# Single edits to a minibinder against an Aspergillus thioredoxin-like protein

The starting design was a helical minibinder of 75 residues, set against a thioredoxin-like protein from Aspergillus. All structures, and all judgments of whether an edit helped, hurt or preserved binding, were computed rather than measured.

Target sequence: MPCIPIEDPDQFQDLIGRPEPTIIHFFDGESGDPGPELGLLLNEDHPGGETTTFCADMSAIDIGRDLGQLPMTVLYRDGEEVDDAEAGDMGKFLELCERATEE

Starting binder sequence: NEEAYAGLSPEERMRAMAEASSREYIEKKIEEVRRGRGSRRMYRVLNMHAKFLRRMGFTELLRQKEELMEAIRRQ

Modelled complex:
Amino acid sequence: MPCIPIEDPDQFQDLIGRPEPTIIHFFDGESGDPGPELGLLLNEDHPGGETTTFCADMSAIDIGRDLGQLPMTVLYRDGEEVDDAEAGDMGKFLELCERATEE
Amino acid sequence: NEEAYAGLSPEERMRAMAEASSREYIEKKIEEVRRGRGSRRMYRVLNMHAKFLRRMGFTELLRQKEELMEAIRRQ
Repeated sequence: MPCIPIEDPDQFQDLIGRPEPTIIHFFDGESGDPGPELGLLLNEDHPGGETTTFCADMSAIDIGRDLGQLPMTVLYRDGEEVDDAEAGDMGKFLELCERATEE
Repeated sequence: NEEAYAGLSPEERMRAMAEASSREYIEKKIEEVRRGRGSRRMYRVLNMHAKFLRRMGFTELLRQKEELMEAIRRQ
């Protein structure tokens, strides 16, 4: 299942507050490089059938949080950031995907 | 390490990090599968990763990953 774009801050708050794991890939759509992870998240062969994955263009929405360097990927559970992967850390990104699907 | 990347463009740095982290991930999974810890969910994530390795041109890592995925299927 391809990643689902987050279009407003209330949607973001609802998603990260869920009991199930949520993966969000954050990128800056105006910088022109959303990172290699976004292309993978758009692929329907992704394990997304058991993992809900989302993407957020930080140039388009303001979620009221400073995430530091973009792009990056964050795993959330119960309103808390469980872990994250910085841009280009493909191995850690994949570990986050495993953790989200094994639950 | 990141100090070793100081002279690289952002794209060159991201590519180098992606290759190194991909290699580390594959080596870790090879060991897990040798210990009988392969799973269907691991296979799905490895399959997604193969598309990335092909796109980036990391062909030796892609070969290792394909052998790993076959090993999981045989378990």

The binder met the target with its first two helices. On helix 1, M14, M17 and A18 lay along the target loop spanning E86 to D89, and S21 reached the start of the following target helix. Further along, binder Y25 rested on that helix, while binder K28 and K29 formed salt bridges with target E95 and E98. On helix 2, V45, M48, H49 and F52 covered a largely nonpolar surface that included target P36, L40, P47, M90 and L94. Binder R41 touched the target's C-terminal end, and binder R44 paired with target E50.

## Design 1: I to R at position 30

Introduced into the starting binder, I to R at position 30 was predicted to be neutral for binding. This helix 1 position made no lasting contact with the target as either residue, which probably explains why a new positive charge mattered so little. Elsewhere, binder S21 gained a hydrogen bond to the backbone of target G88. The starting sequence remained the working design.

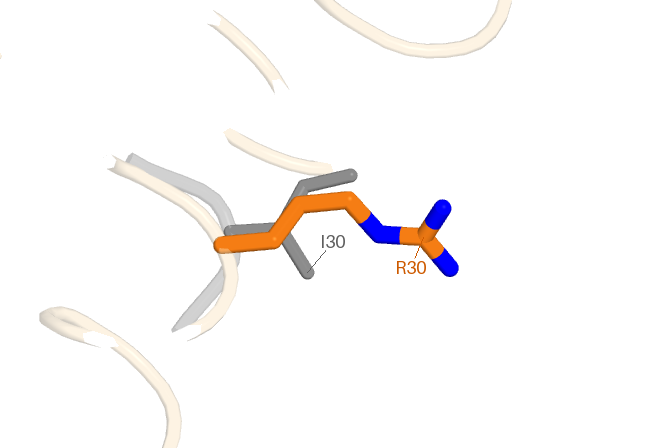
I to R at binder position 30, with the old side chain in gray and the new in orange; target residues, blue in the close-ups, are too distant to be drawn here. Each close-up shows one of several predicted models, with close polar atoms joined by dashes; some don't hold up in repeat predictions, and the text doesn't count them.

## Design 2: S to N at position 21

The model indicated that S to N at position 21 greatly weakened the interface. The serine, on helix 1, had rested against target D89 and hydrogen-bonded to the backbone of target M90 and G91. With asparagine, the binder could not be placed reliably. An amide can also form hydrogen bonds, but its greater bulk and different geometry may not suit a spot so close to the target's main chain. The edit was dropped.

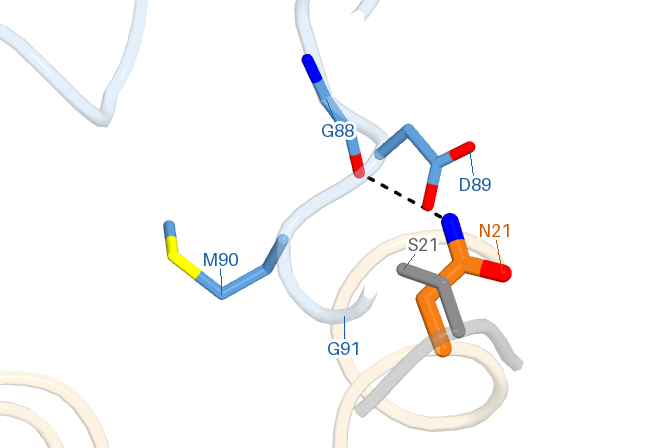
S to N at binder position 21, beside target G88, D89, M90 and G91.

## Design 3: M to Q at position 48

For the binder carrying M to Q at position 48, predicted association was disfavored relative to the working design. The methionine, on helix 2, had lain against target L40 and P47. Glutamine kept P47 but exchanged L40 for the loop residues D45 and H46. Elsewhere, binder V45 lost target C97, binder M14 gained target P71, and binder S21 bonded to the backbone of target G88. A polar amide was probably a poorer cover for this nonpolar patch, and methionine was retained.

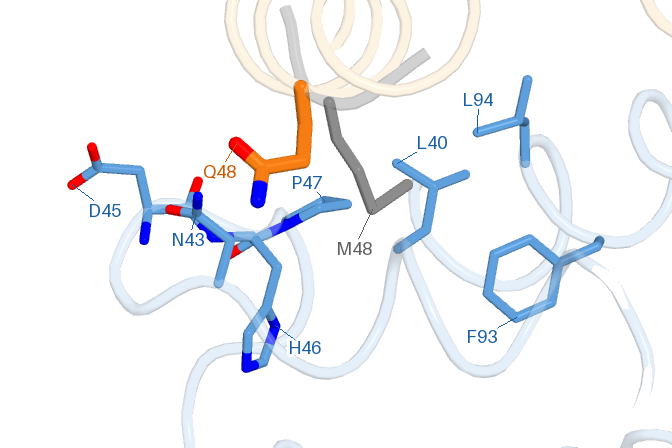
M to Q at binder position 48, with nearby target residues including L40, D45, H46 and P47.

## Design 4: S to L at position 21

S to L at position 21 was a major setback for predicted binding. The variant had no dependable placement on the target. Leucine cannot reproduce the serine's side-chain hydrogen bonding near target M90 and G91, and its branched hydrocarbon would probably crowd the polar backbone there. The working design was unchanged.

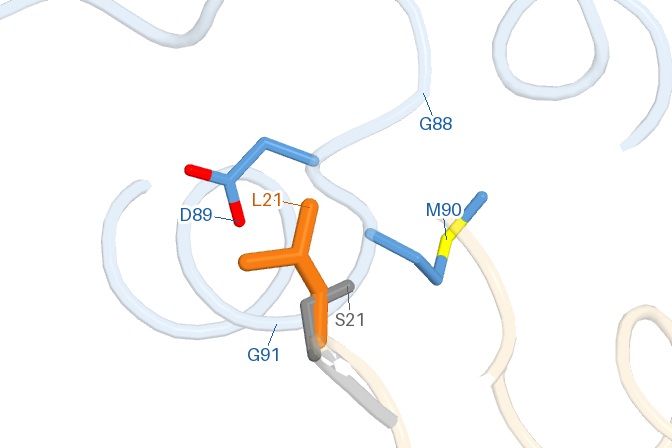
S to L at binder position 21, overlaid on the earlier design's pose, with target G88, D89, M90 and G91.

## Design 5: S to A at position 21

According to the model, S to A at position 21 sharply weakened the interface. The bound arrangement was again uncertain. Alanine is serine without its hydroxyl and favors helices, so neither crowding nor a disrupted helix was a likely cause. The result suggested that the hydroxyl itself mattered, through its bonds to the target backbone. Serine was kept.

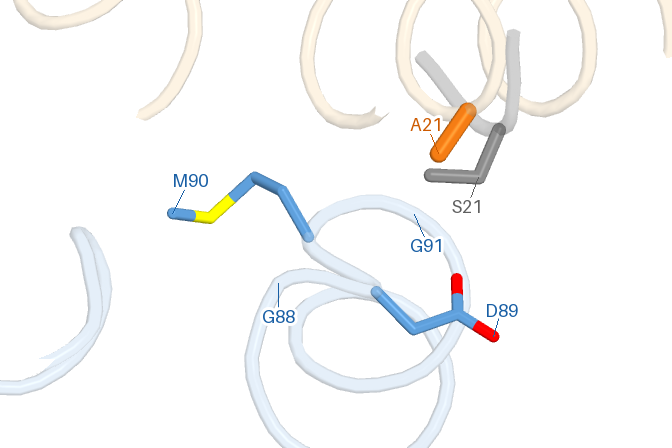
S to A at binder position 21, next to target G88, D89, M90 and G91.

## Design 6: M to E at position 14

With M to E at position 14, computed association was strongly disfavored relative to the working design. The methionine, on helix 1, had made nonpolar contact with target P36 and A87, whereas the glutamate variant yielded no trustworthy complex. A carboxylate is costly to withdraw from water against such residues, and the acidic target, with D33 nearby, may also have repelled it. The edit was not carried forward.

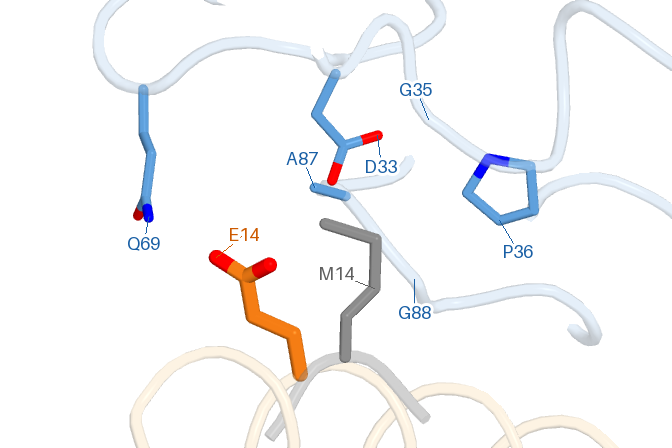
M to E at binder position 14, overlaid on the earlier design's pose, with target residues including D33, P36 and A87.

## Design 7: S to K at position 21

Placed in the working design, S to K at position 21 was a large setback for modelled binding. Although lysine might seem a natural partner for target D89, no reliable binding mode emerged. Its amine sits at the end of a long chain, probably too far out to replace the serine's bonds to the backbone of target M90 and G91. Taken together, the edits here pointed to a need for both small size and a hydroxyl, and serine stayed.

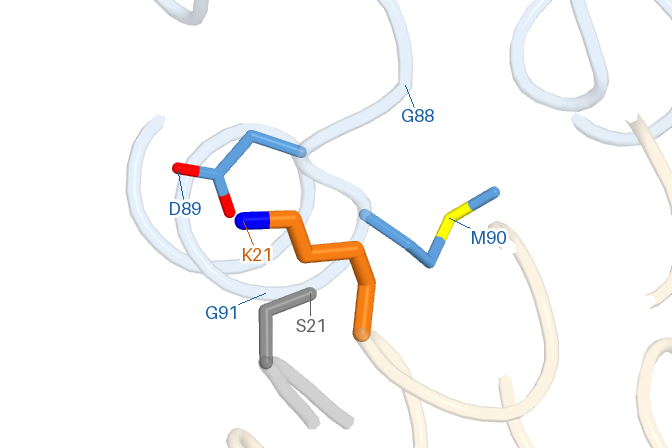
S to K at binder position 21, near target G88, D89, M90 and G91.

## Design 8: F to L at position 52

The model suggested that F to L at position 52 left the interface about as strong as before. On helix 2, leucine touched the same target residues as phenylalanine: P36, L40 and M90. Elsewhere, binder R41 gained contact with target E98 and stopped resting against target E102. The patch appeared to need a sizeable hydrophobic group, though not necessarily a ring. With no clear gain, the working design kept phenylalanine.

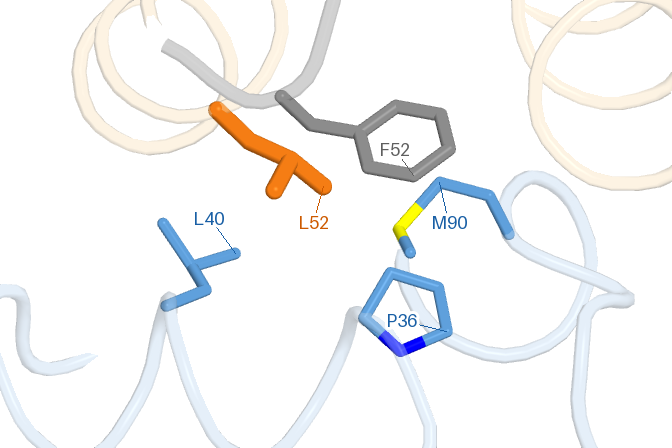
F to L at binder position 52, against target P36, L40 and M90.

## Design 9: M to Q at position 14

For the binder with M to Q at position 14, predicted association was less favorable than for the working design. Where methionine had settled against target P36 and A87, glutamine only grazed target G35, A87 and G88. The penalty was smaller than with glutamate, which has nearly the same shape. This suggested that losing nonpolar contact was costly and that a negative charge added to the cost. The edit was discarded.

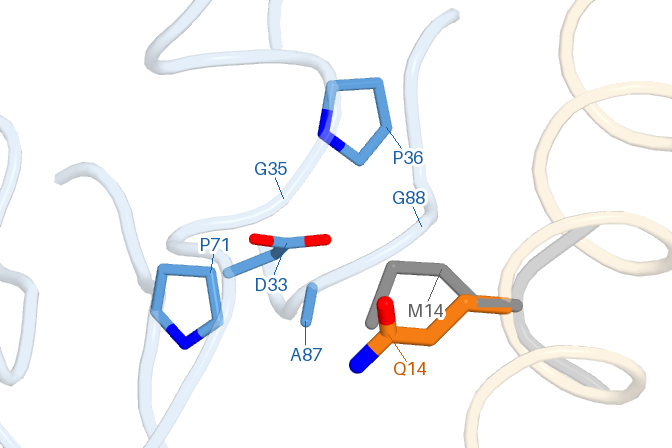
M to Q at binder position 14, with target residues including G35, P36, A87 and G88.

## Design 10: Y to M at position 25

Introduced on helix 1, Y to M at position 25 was a setback for predicted binding. The tyrosine had lain across target G91, L94, E95 and E98 and hydrogen-bonded to E98. The methionine variant's position on the target was uncertain. A glycine leaves room on a helix surface for a flat ring, and methionine offers neither that shape nor a hydroxyl. Either loss could have been responsible, and tyrosine was retained.

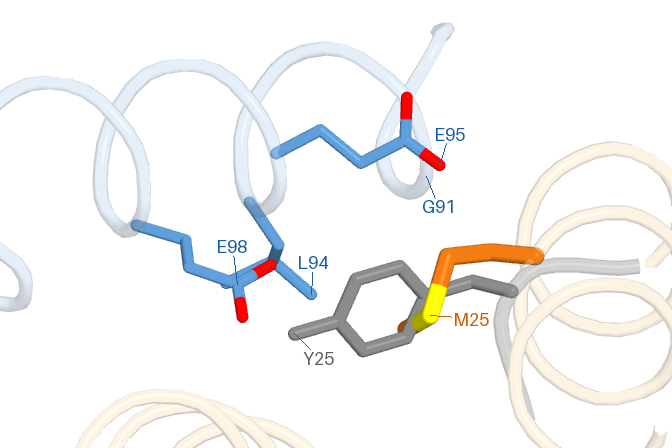
Y to M at binder position 25, facing target G91, L94, E95 and E98.

## Design 11: M to R at position 48

In the model, M to R at position 48 severely weakened the interface. No credible bound arrangement replaced the one in which methionine met target L40 and P47. Target E44 and D45 lay nearby, but their opposite charge evidently did not compensate. As with glutamine, a polar group seemed ill suited to this patch, and a larger, charged one more so. The working design stayed as it was.

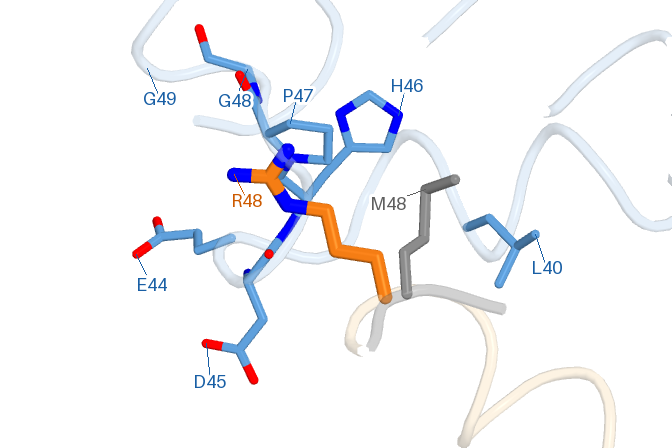
M to R at binder position 48, overlaid on the earlier design's pose, with target residues including L40, E44, D45 and P47.

## Design 12: A to N at position 18

For the binder carrying A to N at position 18, predicted association was strongly favored over the working design. The alanine, on helix 1, had contributed only a backbone-to-backbone hydrogen bond with target G88. Asparagine preserved that bond, nestled against target G88 and M90, and added a hydrogen bond to the M90 backbone, although binder M14 lost contact with target P36. The short, neutral amide apparently filled unused space and strengthened the attachment to the stretch of backbone held by binder S21. This variant became the working design.

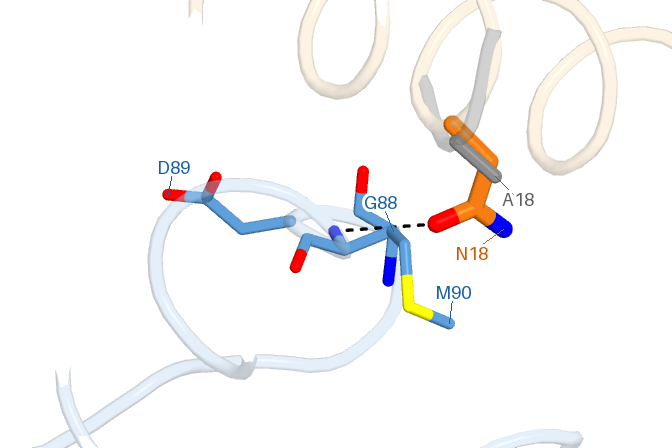
A to N at binder position 18, beside target G88, D89 and M90.

## Design 13: I to R at position 30

Introduced into the binder that now carried N18, I to R at position 30 was a neutral change for predicted binding. As before, neither side chain engaged the target consistently, so the position appeared to lie outside the interface in both backgrounds. Isoleucine was kept.

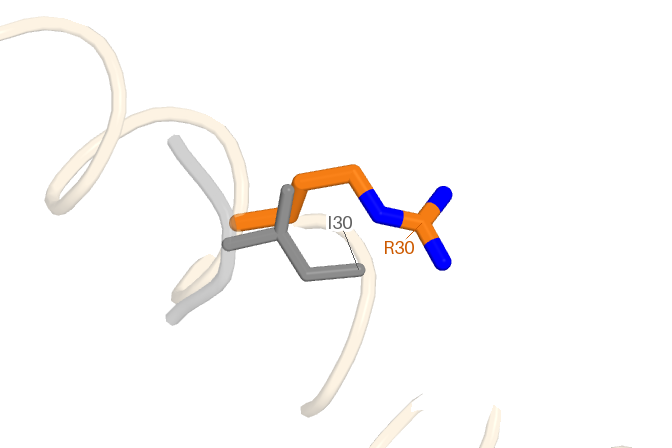
I to R at binder position 30, with no target residue near enough to be drawn.

## Design 14: L to I at position 68

The model indicated that L to I at position 68 left the strength of the interface essentially intact. This position lay on helix 3, and neither residue made persistent contact with the target. Exchanging hydrophobic isomers away from the interface would be expected to matter little, provided the fold tolerated it. The edit was not adopted.

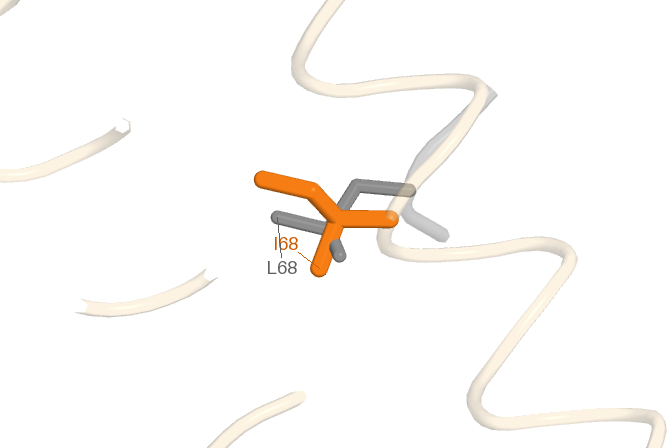
L to I at binder position 68, too far from the target for any of its residues to appear.

## Design 15: H to L at position 49

With H to L at position 49, computed association was favored over the working design. Both side chains, on helix 2, rested against target L94, and the only contact change elsewhere was that binder M48 no longer touched target C97. The contacts alone therefore did not explain the gain. Plausibly, leucine matched the nonpolar L94 better than a polar imidazole did, and it is also the better helix former. The edit joined N18 in the working design.

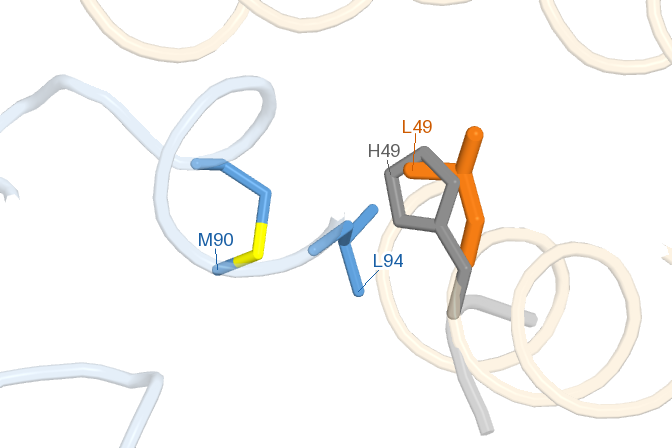
H to L at binder position 49, near target M90 and L94.

## Design 16: N to E at position 18

Introduced into this binder, N to E at position 18 was a severe setback for predicted binding. The asparagine had sat against target G88 and bonded to the backbone of target M90, but the glutamate variant could not be positioned with any certainty. Glutamate is longer, cannot donate a side-chain hydrogen bond, and would bring negative charge close to target D89. Since alanine had been tolerated, size or charge probably did harm beyond the loss of the amide. Asparagine was retained.

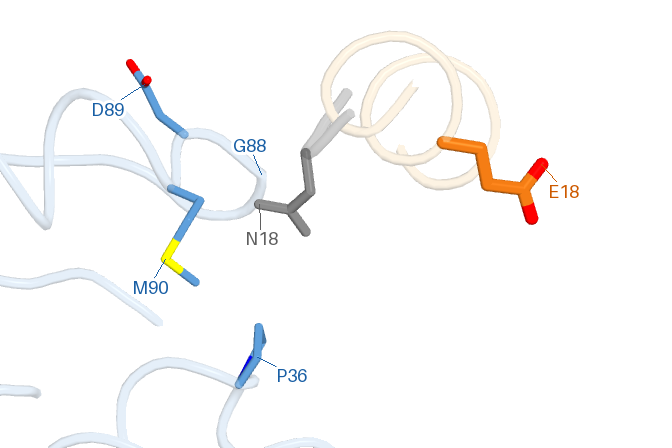
N to E at binder position 18, overlaid on the earlier design's pose, with target P36, G88, D89 and M90.

## The final design

The best design overall was design 15, which combined A to N at position 18 with H to L at position 49. It was predicted to bind far better than the starting design, and its interface was modelled with confidence.

Final binder sequence: NEEAYAGLSPEERMRAMNEASSREYIEKKIEEVRRGRGSRRMYRVLNMLAKFLRRMGFTELLRQKEELMEAIRRQ

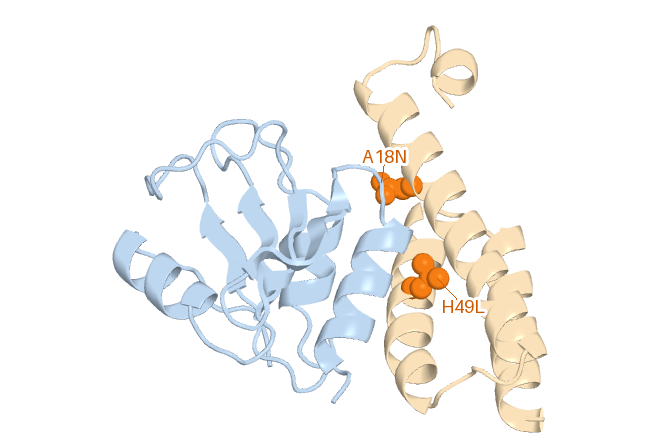
The whole final complex, with the target in pale blue, the binder in pale orange and the side chains that differ from the start as orange spheres.

## What the target wants from a binder

The predictions favored compact, neutral hydrogen-bonding side chains against the target backbone from G88 to G91: asparagine at binder position 18 and serine at 21. Beside them, they favored tyrosine at binder position 25, lying over target G91 and L94 and bonding to E98. Binder K28 and K29 kept their salt bridges with target E95 and E98, although their contribution was not tested.

Around this polar center, the predictions favored hydrophobic side chains on the binder: methionine at 14 against target A87, methionine at 48 against target P47, leucine at 49 against target L94, and phenylalanine or leucine at 52 against target P36 and M90. The edits at binder positions 30 and 68, away from the interface, made little difference.

The predictions argued against enlarging binder S21 or removing its hydroxyl, replacing Y25 with methionine, and putting polar residues at 14 or 48. Charge at closely fitting positions was especially unfavorable, whether glutamate at 14 or 18, lysine at 21 or arginine at 48, even when the acidic target offered an opposite charge nearby.